Side-chain swaps in a nanobody modelled against ribosomal protein bS6

A tyrosine on one strand of bS6, a small ribosomal subunit protein from Actinomycetota, anchored the site examined here, with a tryptophan and several leucines on neighbouring strands. All complexes were modelled, and every binding outcome was a prediction rather than a measurement.

Target sequence: MMIGYEILLMLDPELPDDRQEEIVARVREGIEGSGGSWGAHDVWGRRRLAYEIDHKAEGVYHLLTFDAEPEALAEVSRVLKITDGVMRHLAVKRTEATGPARPLETRVEHRQDSEDQATPVG

Starting nanobody: EVQLVESGGGLVQPGGSLRLSCAASDYLSNFIVMGWYRQAPGKGREFVAAIFIFGNIDYADSVKGRFTISRDNSKNTVYLQMNSLRAEDTAVYYCAARKLGSGGRDYWGQGTQVTVSS

Predicted complex (target, then binder):
Amino acid sequence: MMIGYEILLMLDPELPDDRQEEIVARVREGIEGSGGSWGAHDVWGRRRLAYEIDHKAEGVYHLLTFDAEPEALAEVSRVLKITDGVMRHLAVKRTEATGPARPLETRVEHRQDSEDQATPVG
Amino acid sequence: EVQLVESGGGLVQPGGSLRLSCAASDYLSNFIVMGWYRQAPGKGREFVAAIFIFGNIDYADSVKGRFTISRDNSKNTVYLQMNSLRAEDTAVYYCAARKLGSGGRDYWGQGTQVTVSS
């Protein structure tokens, strides 16, 4: 039984980009290898709190959206808990939004097909 | 349904300051990220600043050092303190948020006008 989930990862801001991608790729492999389907991956950059600008950044955020069985989510969560560089993670069930696109935070990974701006009349 | 209401816009001279507020109709802890975007006439909407659920903050390069985003969880409100304002900061400023577990749904306020003019 497939359920829509989101995992919010907070990764160590000192991790190189390729290490961050490796962590995400392992999550994707775990989801797809268990029969789930990968959805989206959004990233928000490495920024510091205002009054602690010279202090270490709090982390880099990755939002992972996918459909999976609960057991696959549990296994991915367990692996994340012991993965170096993962400072925090939070898994939640996705409350289905009916609207597909969200220009504000959409990364280019979404299929960028102009088809969605389709012919008007229908 | 989440509502975001901006306030604090107005007319100000170059070098002046304004503080924008965005009141949310939900607890701030339900949002992965909240922030500010702006749109000047004839231009696309541009990112200004964001604050994340665990406290990380991100700024557009054009506003770093001049703008400060903050929040008050007890008032469900996010603020944008804008100092050293310039003519190019003139825009409608929008509060935006992404709710945790929403499948990517973003919420937007109706905007507040900021005009920097000498």

Numbering ran sequentially along each chain, without an antibody scheme. Initially, the binder's CDR2 lay against target Y61, I32 in CDR1 touched target L8, W44 and L63, and the CDR3 backbone hydrogen-bonded to target E6 and T95. Each design was made from, and compared with, the best so far, called the incumbent. All swaps were in the binder.

The first swap, N56R, replaced a CDR2 asparagine that rested against target E58 and Y61. With it, predicted affinity rose, and the design became the incumbent. The pose shifted, and the arginine kept both contacts while adding packing on target G45, a salt bridge to E58 and a hydrogen bond to the G59 backbone. Its length and positive charge probably suited this acidic loop.

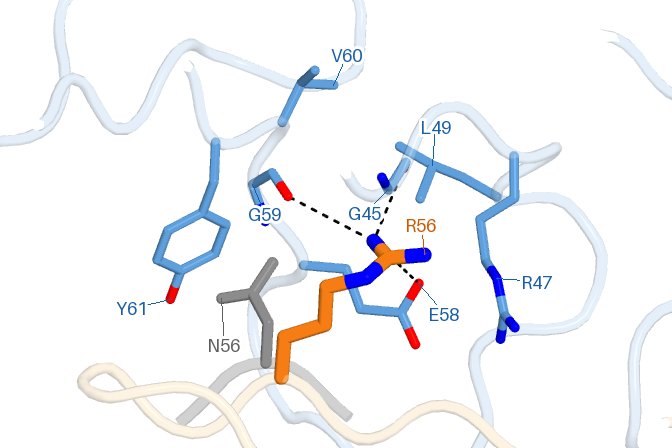
N56R near target G45, E58, G59 and Y61, with the old side chain gray, the new one orange and target residues blue. These views use one predicted model apiece and draw its polar contacts as dashes; the text follows the consensus of the predictions, so the two can differ.

The next design combined D58N and L100Y. Binder D58 in CDR2, initially paired with target R47, now had no steady contact, while L100 in CDR3 lay against target L90 and V92. Introducing both gave much looser predicted binding, with no reliable pose. Tyrosine may have been too bulky for that patch, but the two effects could not be separated.

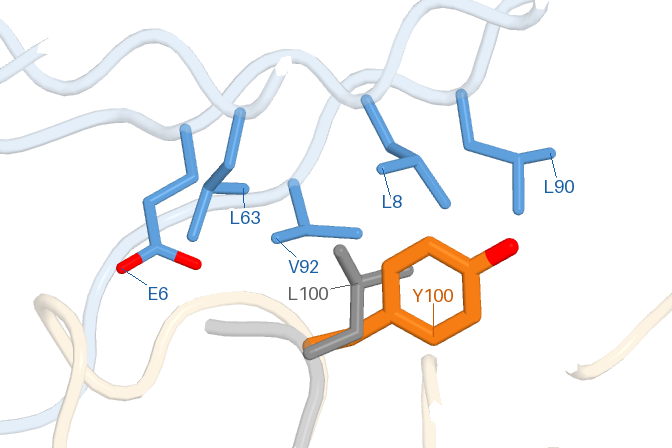
L100Y, laid onto the earlier pose, near target L8, L90 and V92.

F54D was then paired with G103E. Binder F54 in CDR2 contacted target M10, Y61, R88 and L90 and hydrogen-bonded through its backbone to Y61; the backbone of binder G103 bonded to target E6. The pair likely made a far looser binder, and the complex could not be modelled confidently. Either acid could have been responsible, one facing a largely hydrophobic patch and the other a glutamate.

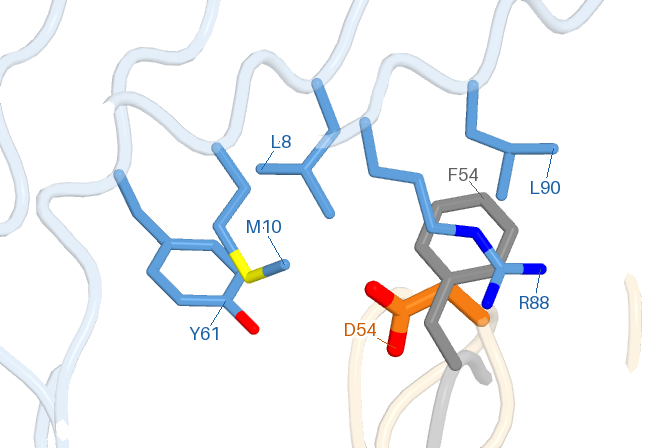
F54D beside target M10, Y61, R88 and L90.

Another design joined F54M, at the same patch, with D106F, at a CDR3 aspartate that lacked a stable partner. So edited, the binder was expected to bind much less strongly, and it found no convincing placement. Methionine gave up the flat aromatic ring, although its role could not be told apart from that of D106F.

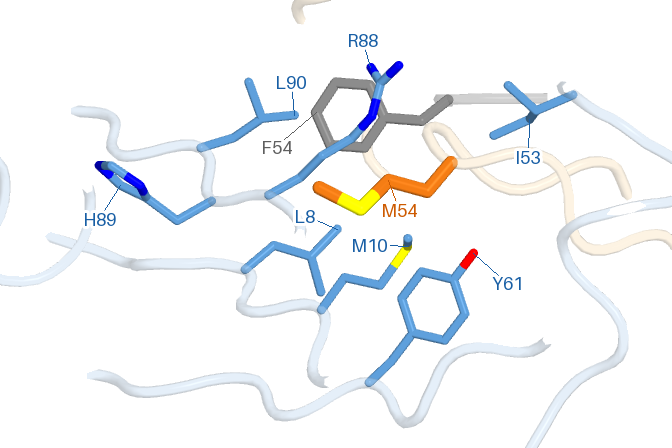
F54M beside target M10, Y61, R88 and L90.

D58E alone lengthened the unengaged CDR2 aspartate by one carbon. Once it was made, the predicted grip was far looser than the incumbent's, and the pose became uncertain. The contacts did not explain so large a loss.

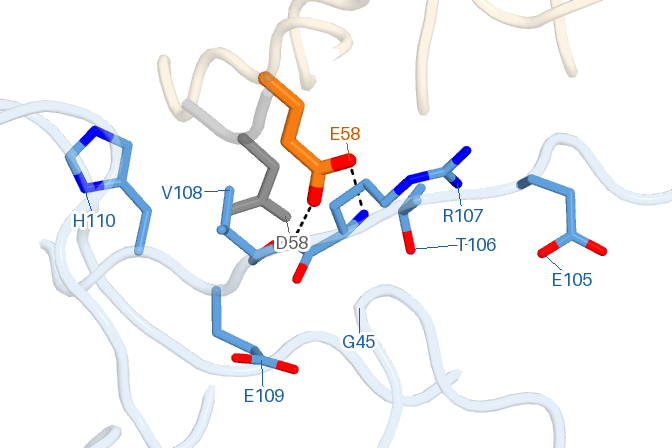
D58E with target G45, R107 and V108.

F54W enlarged the ring lying on target M10, Y61, R88 and L90. With this single swap, computed affinity fell sharply. No dependable pose emerged, leaving it unclear how the indole would have sat.

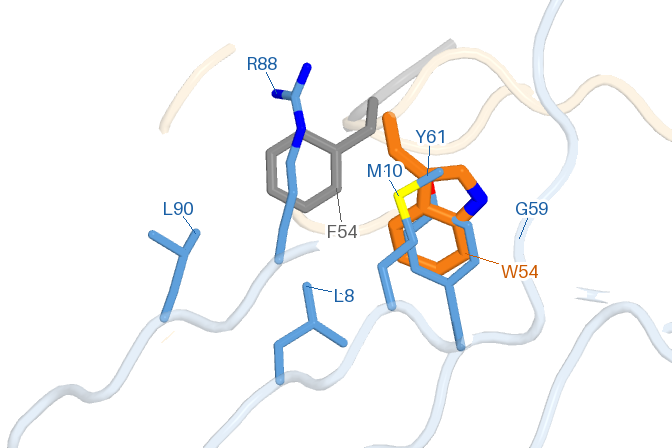
F54W, laid onto the earlier pose, near target M10, Y61, R88 and L90.

R105S shortened a CDR3 arginine that made no lasting target contact. Introducing it gave looser predicted binding. The pose moved and the serine likewise had no partner, so any role for the arginine, perhaps in loop shape or overall charge, was probably indirect.

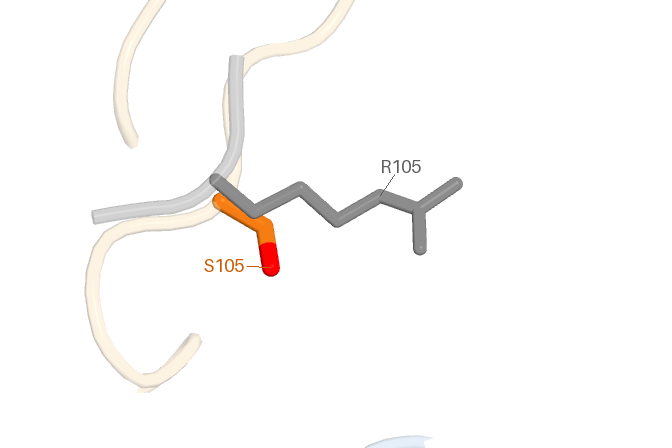
R105S, with the old binder laid onto the new pose and no target residue close enough to draw.

V33D placed an acid at a CDR1 valine that also had no steady target contact. It likely made the binder looser than the incumbent. The aspartate gained no partner, and in the shifted pose binder F54 lost its hydrogen bond to target Y61, while binder R56 lost its bond to G59 and its packing on Y61. The valine may have helped position CDR2.

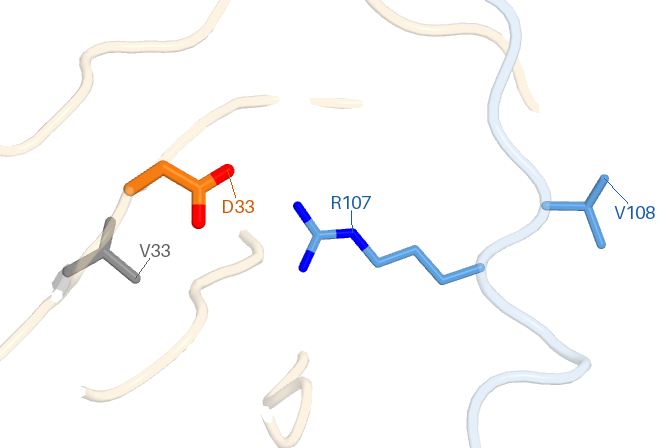
V33D with target R107 and V108.

R98A truncated a CDR3 arginine that formed a salt bridge with target D42 and leaned on W44. The edited binder was predicted to bind less strongly. Alanine still touched W44 but could not pair with D42. As the pose changed, binder I32 gained target W44 and binder F54 gained L8, but F54 lost its bond to Y61 and binder R56 came away from G45. Both the missing charge and the displaced CDR2 may have mattered.

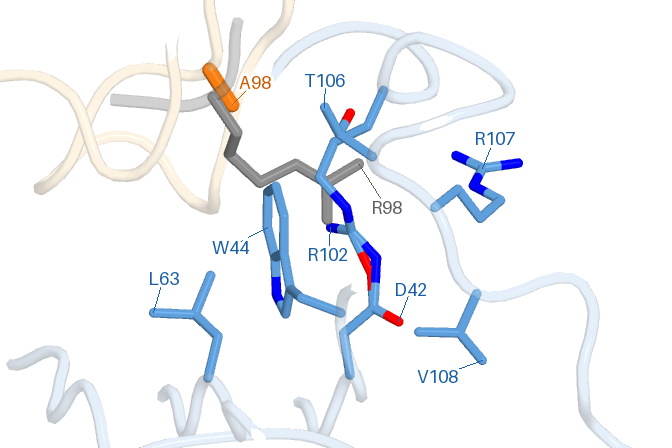
R98A near target D42 and W44.

F54W was next combined with D106L, changing the ring on the target's M10 and Y61 patch together with the unpartnered CDR3 aspartate. Once both were made, the modelled grip was tighter, and this design became the incumbent. In a shifted pose, the tryptophan kept all the phenylalanine's contacts and added target L8 and H89. Binder L106 had no steady contact, and binder R98 lost its salt bridge to D42. Since F54W alone had fared badly, the broader ring apparently paid off only alongside D106L, which was never tested alone and may have acted through CDR3 shape.

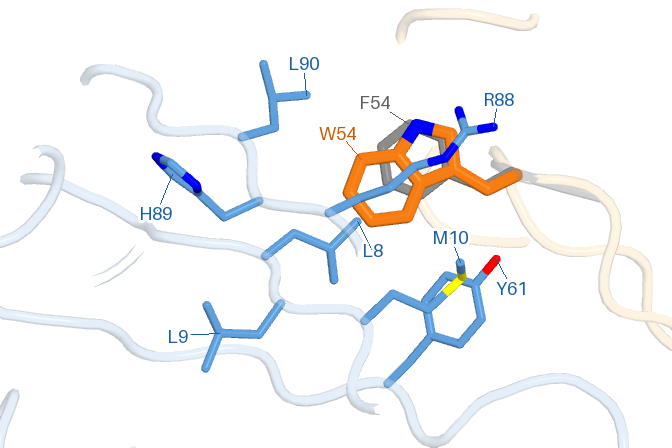
F54W, with the old binder laid onto the new pose, among target L8, M10, Y61, R88, H89 and L90.

S102W replaced a CDR3 serine that only grazed target E6 and T95. With this swap, expected affinity dropped steeply and no credible pose remained. The indole was probably too large for a position between G101 and G103, two binder glycines close against the target.

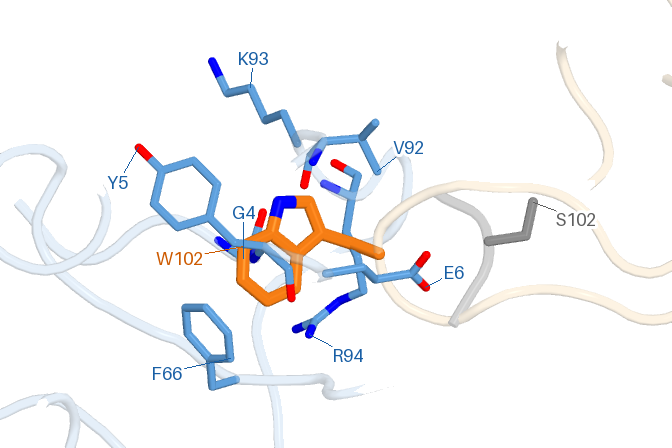
S102W, laid onto the earlier pose, near target E6, V92, K93 and R94.

S102T added just a methyl group to the same lightly touching serine. Introducing it gave tighter predicted binding, and the design became the incumbent. The threonine only brushed target E6, but the pose adjusted and binder L100 gained contact with target L8. A small branched side chain may have steadied the loop without crowding it.

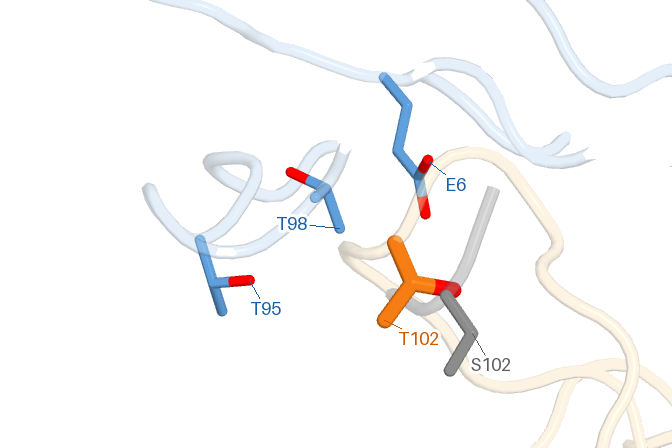
S102T near target E6 and T95.

D58E was tried again on this incumbent, where the binder's aspartate still had no steady partner. It likely made a looser binder. The pose shifted, and the glutamate just reached target L49, which offered nothing to its charge. Aspartate was thus preferred in both backgrounds, for reasons the contacts left unclear.

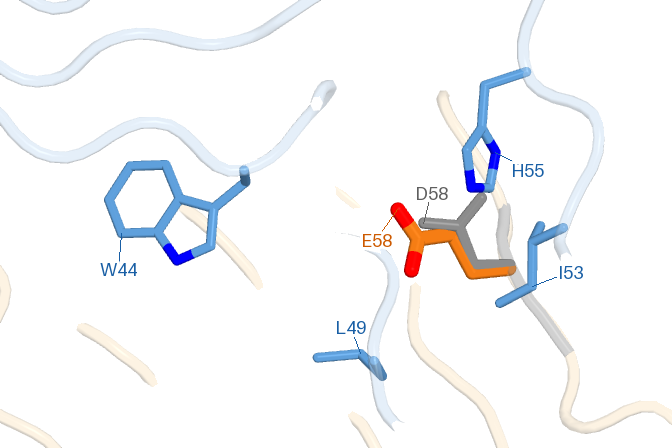
D58E, with the old binder laid onto the new pose, near target W44 and L49.

W54K exchanged the indole spanning target L8, M10, Y61, R88, H89 and L90 for a lysine. So edited, the binder was predicted to bind far less strongly and could not be placed reliably. A narrow, charged chain presumably covered this hydrophobic surface poorly and may have been repelled by target R88.

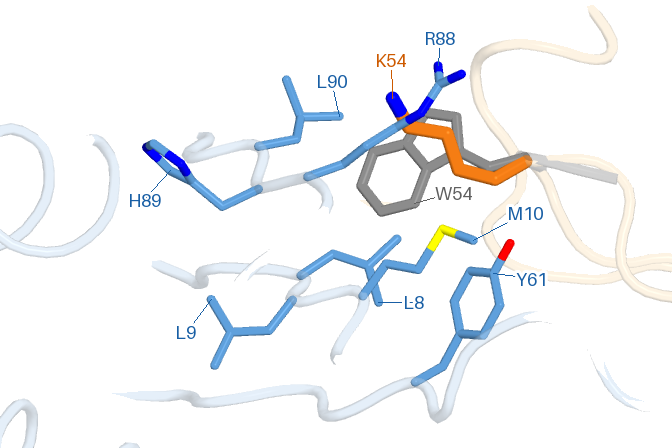
W54K, laid onto the earlier pose, near target L8, M10, Y61, R88 and L90.

G104R added a long side chain to a CDR3 glycine in faint contact with target E6 and L63. Once it was made, the predicted grip was much looser, with no trustworthy pose. Despite the nearby acid, the loop may have needed glycine's small size or backbone flexibility.

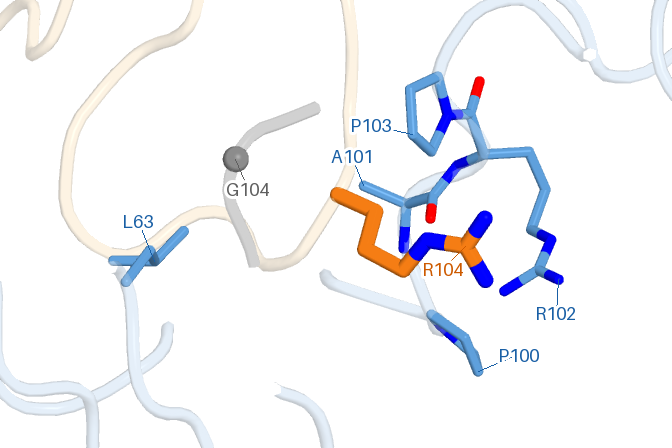
G104R, laid onto the earlier pose, near target L63, A101 and R102.

I53L moved the branch point of a CDR2 residue that skimmed target L8 and Y61. With this swap, predicted affinity fell. In the shifted pose the leucine also grazed target L90, binder I32 gained packing on target W44, and binder R56 bonded to the W44 backbone. These additions did not explain the loss; isoleucine may have supported the loop better.

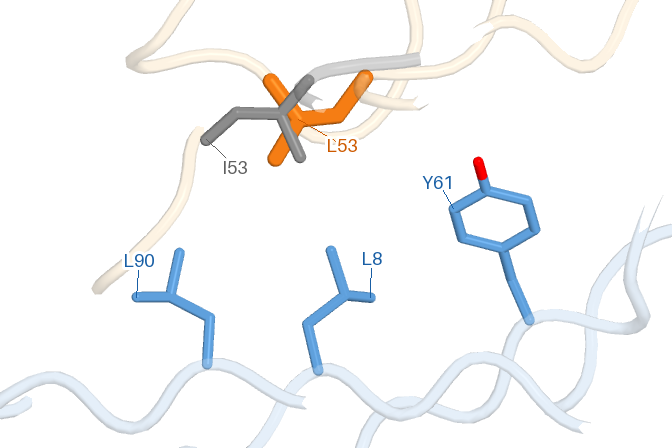
I53L beside target L8, Y61 and L90.

The best design overall carried N56R, F54W, S102T and D106L. It had a confidently modelled interface and was predicted to bind far better than the starting nanobody.

Final nanobody: EVQLVESGGGLVQPGGSLRLSCAASDYLSNFIVMGWYRQAPGKGREFVAAIFIWGRIDYADSVKGRFTISRDNSKNTVYLQMNSLRAEDTAVYYCAARKLGTGGRLYWGQGTQVTVSS

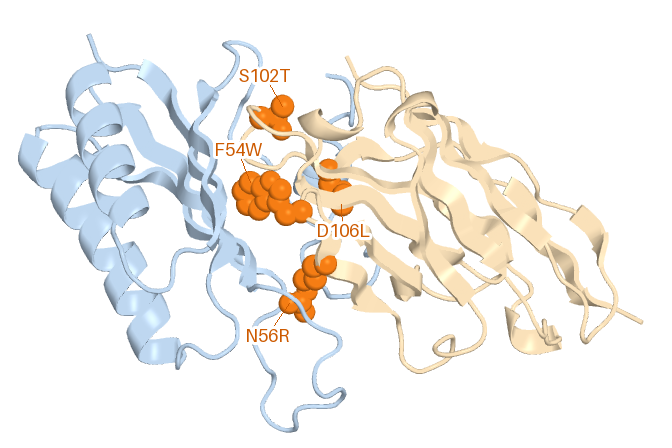
The final complex, with the target pale blue, the binder pale orange and side chains that differ from the start as orange spheres.

Overall, the predictions favored aromatic and aliphatic cover for the target's strands: binder F52 on target W44 and Y61, binder I32 on L8 and L63, binder L100 on L8 and L90, and binder W54, accompanied by L106, across the patch around M10 and Y61. They favored arginine at binder position 56, reaching the target's G45 and G59 backbone, and at position 98, against target W44. In CDR3 they favored a compact stretch, with threonine at 102 and glycines whose backbones bonded to target E6 (from 101 and 103) and T95 (from 101). They disfavored charge at binder position 54, bulk at 102 or 104, and the swaps tried at binder V33, I53, D58 and R105, even though those residues made little direct contact.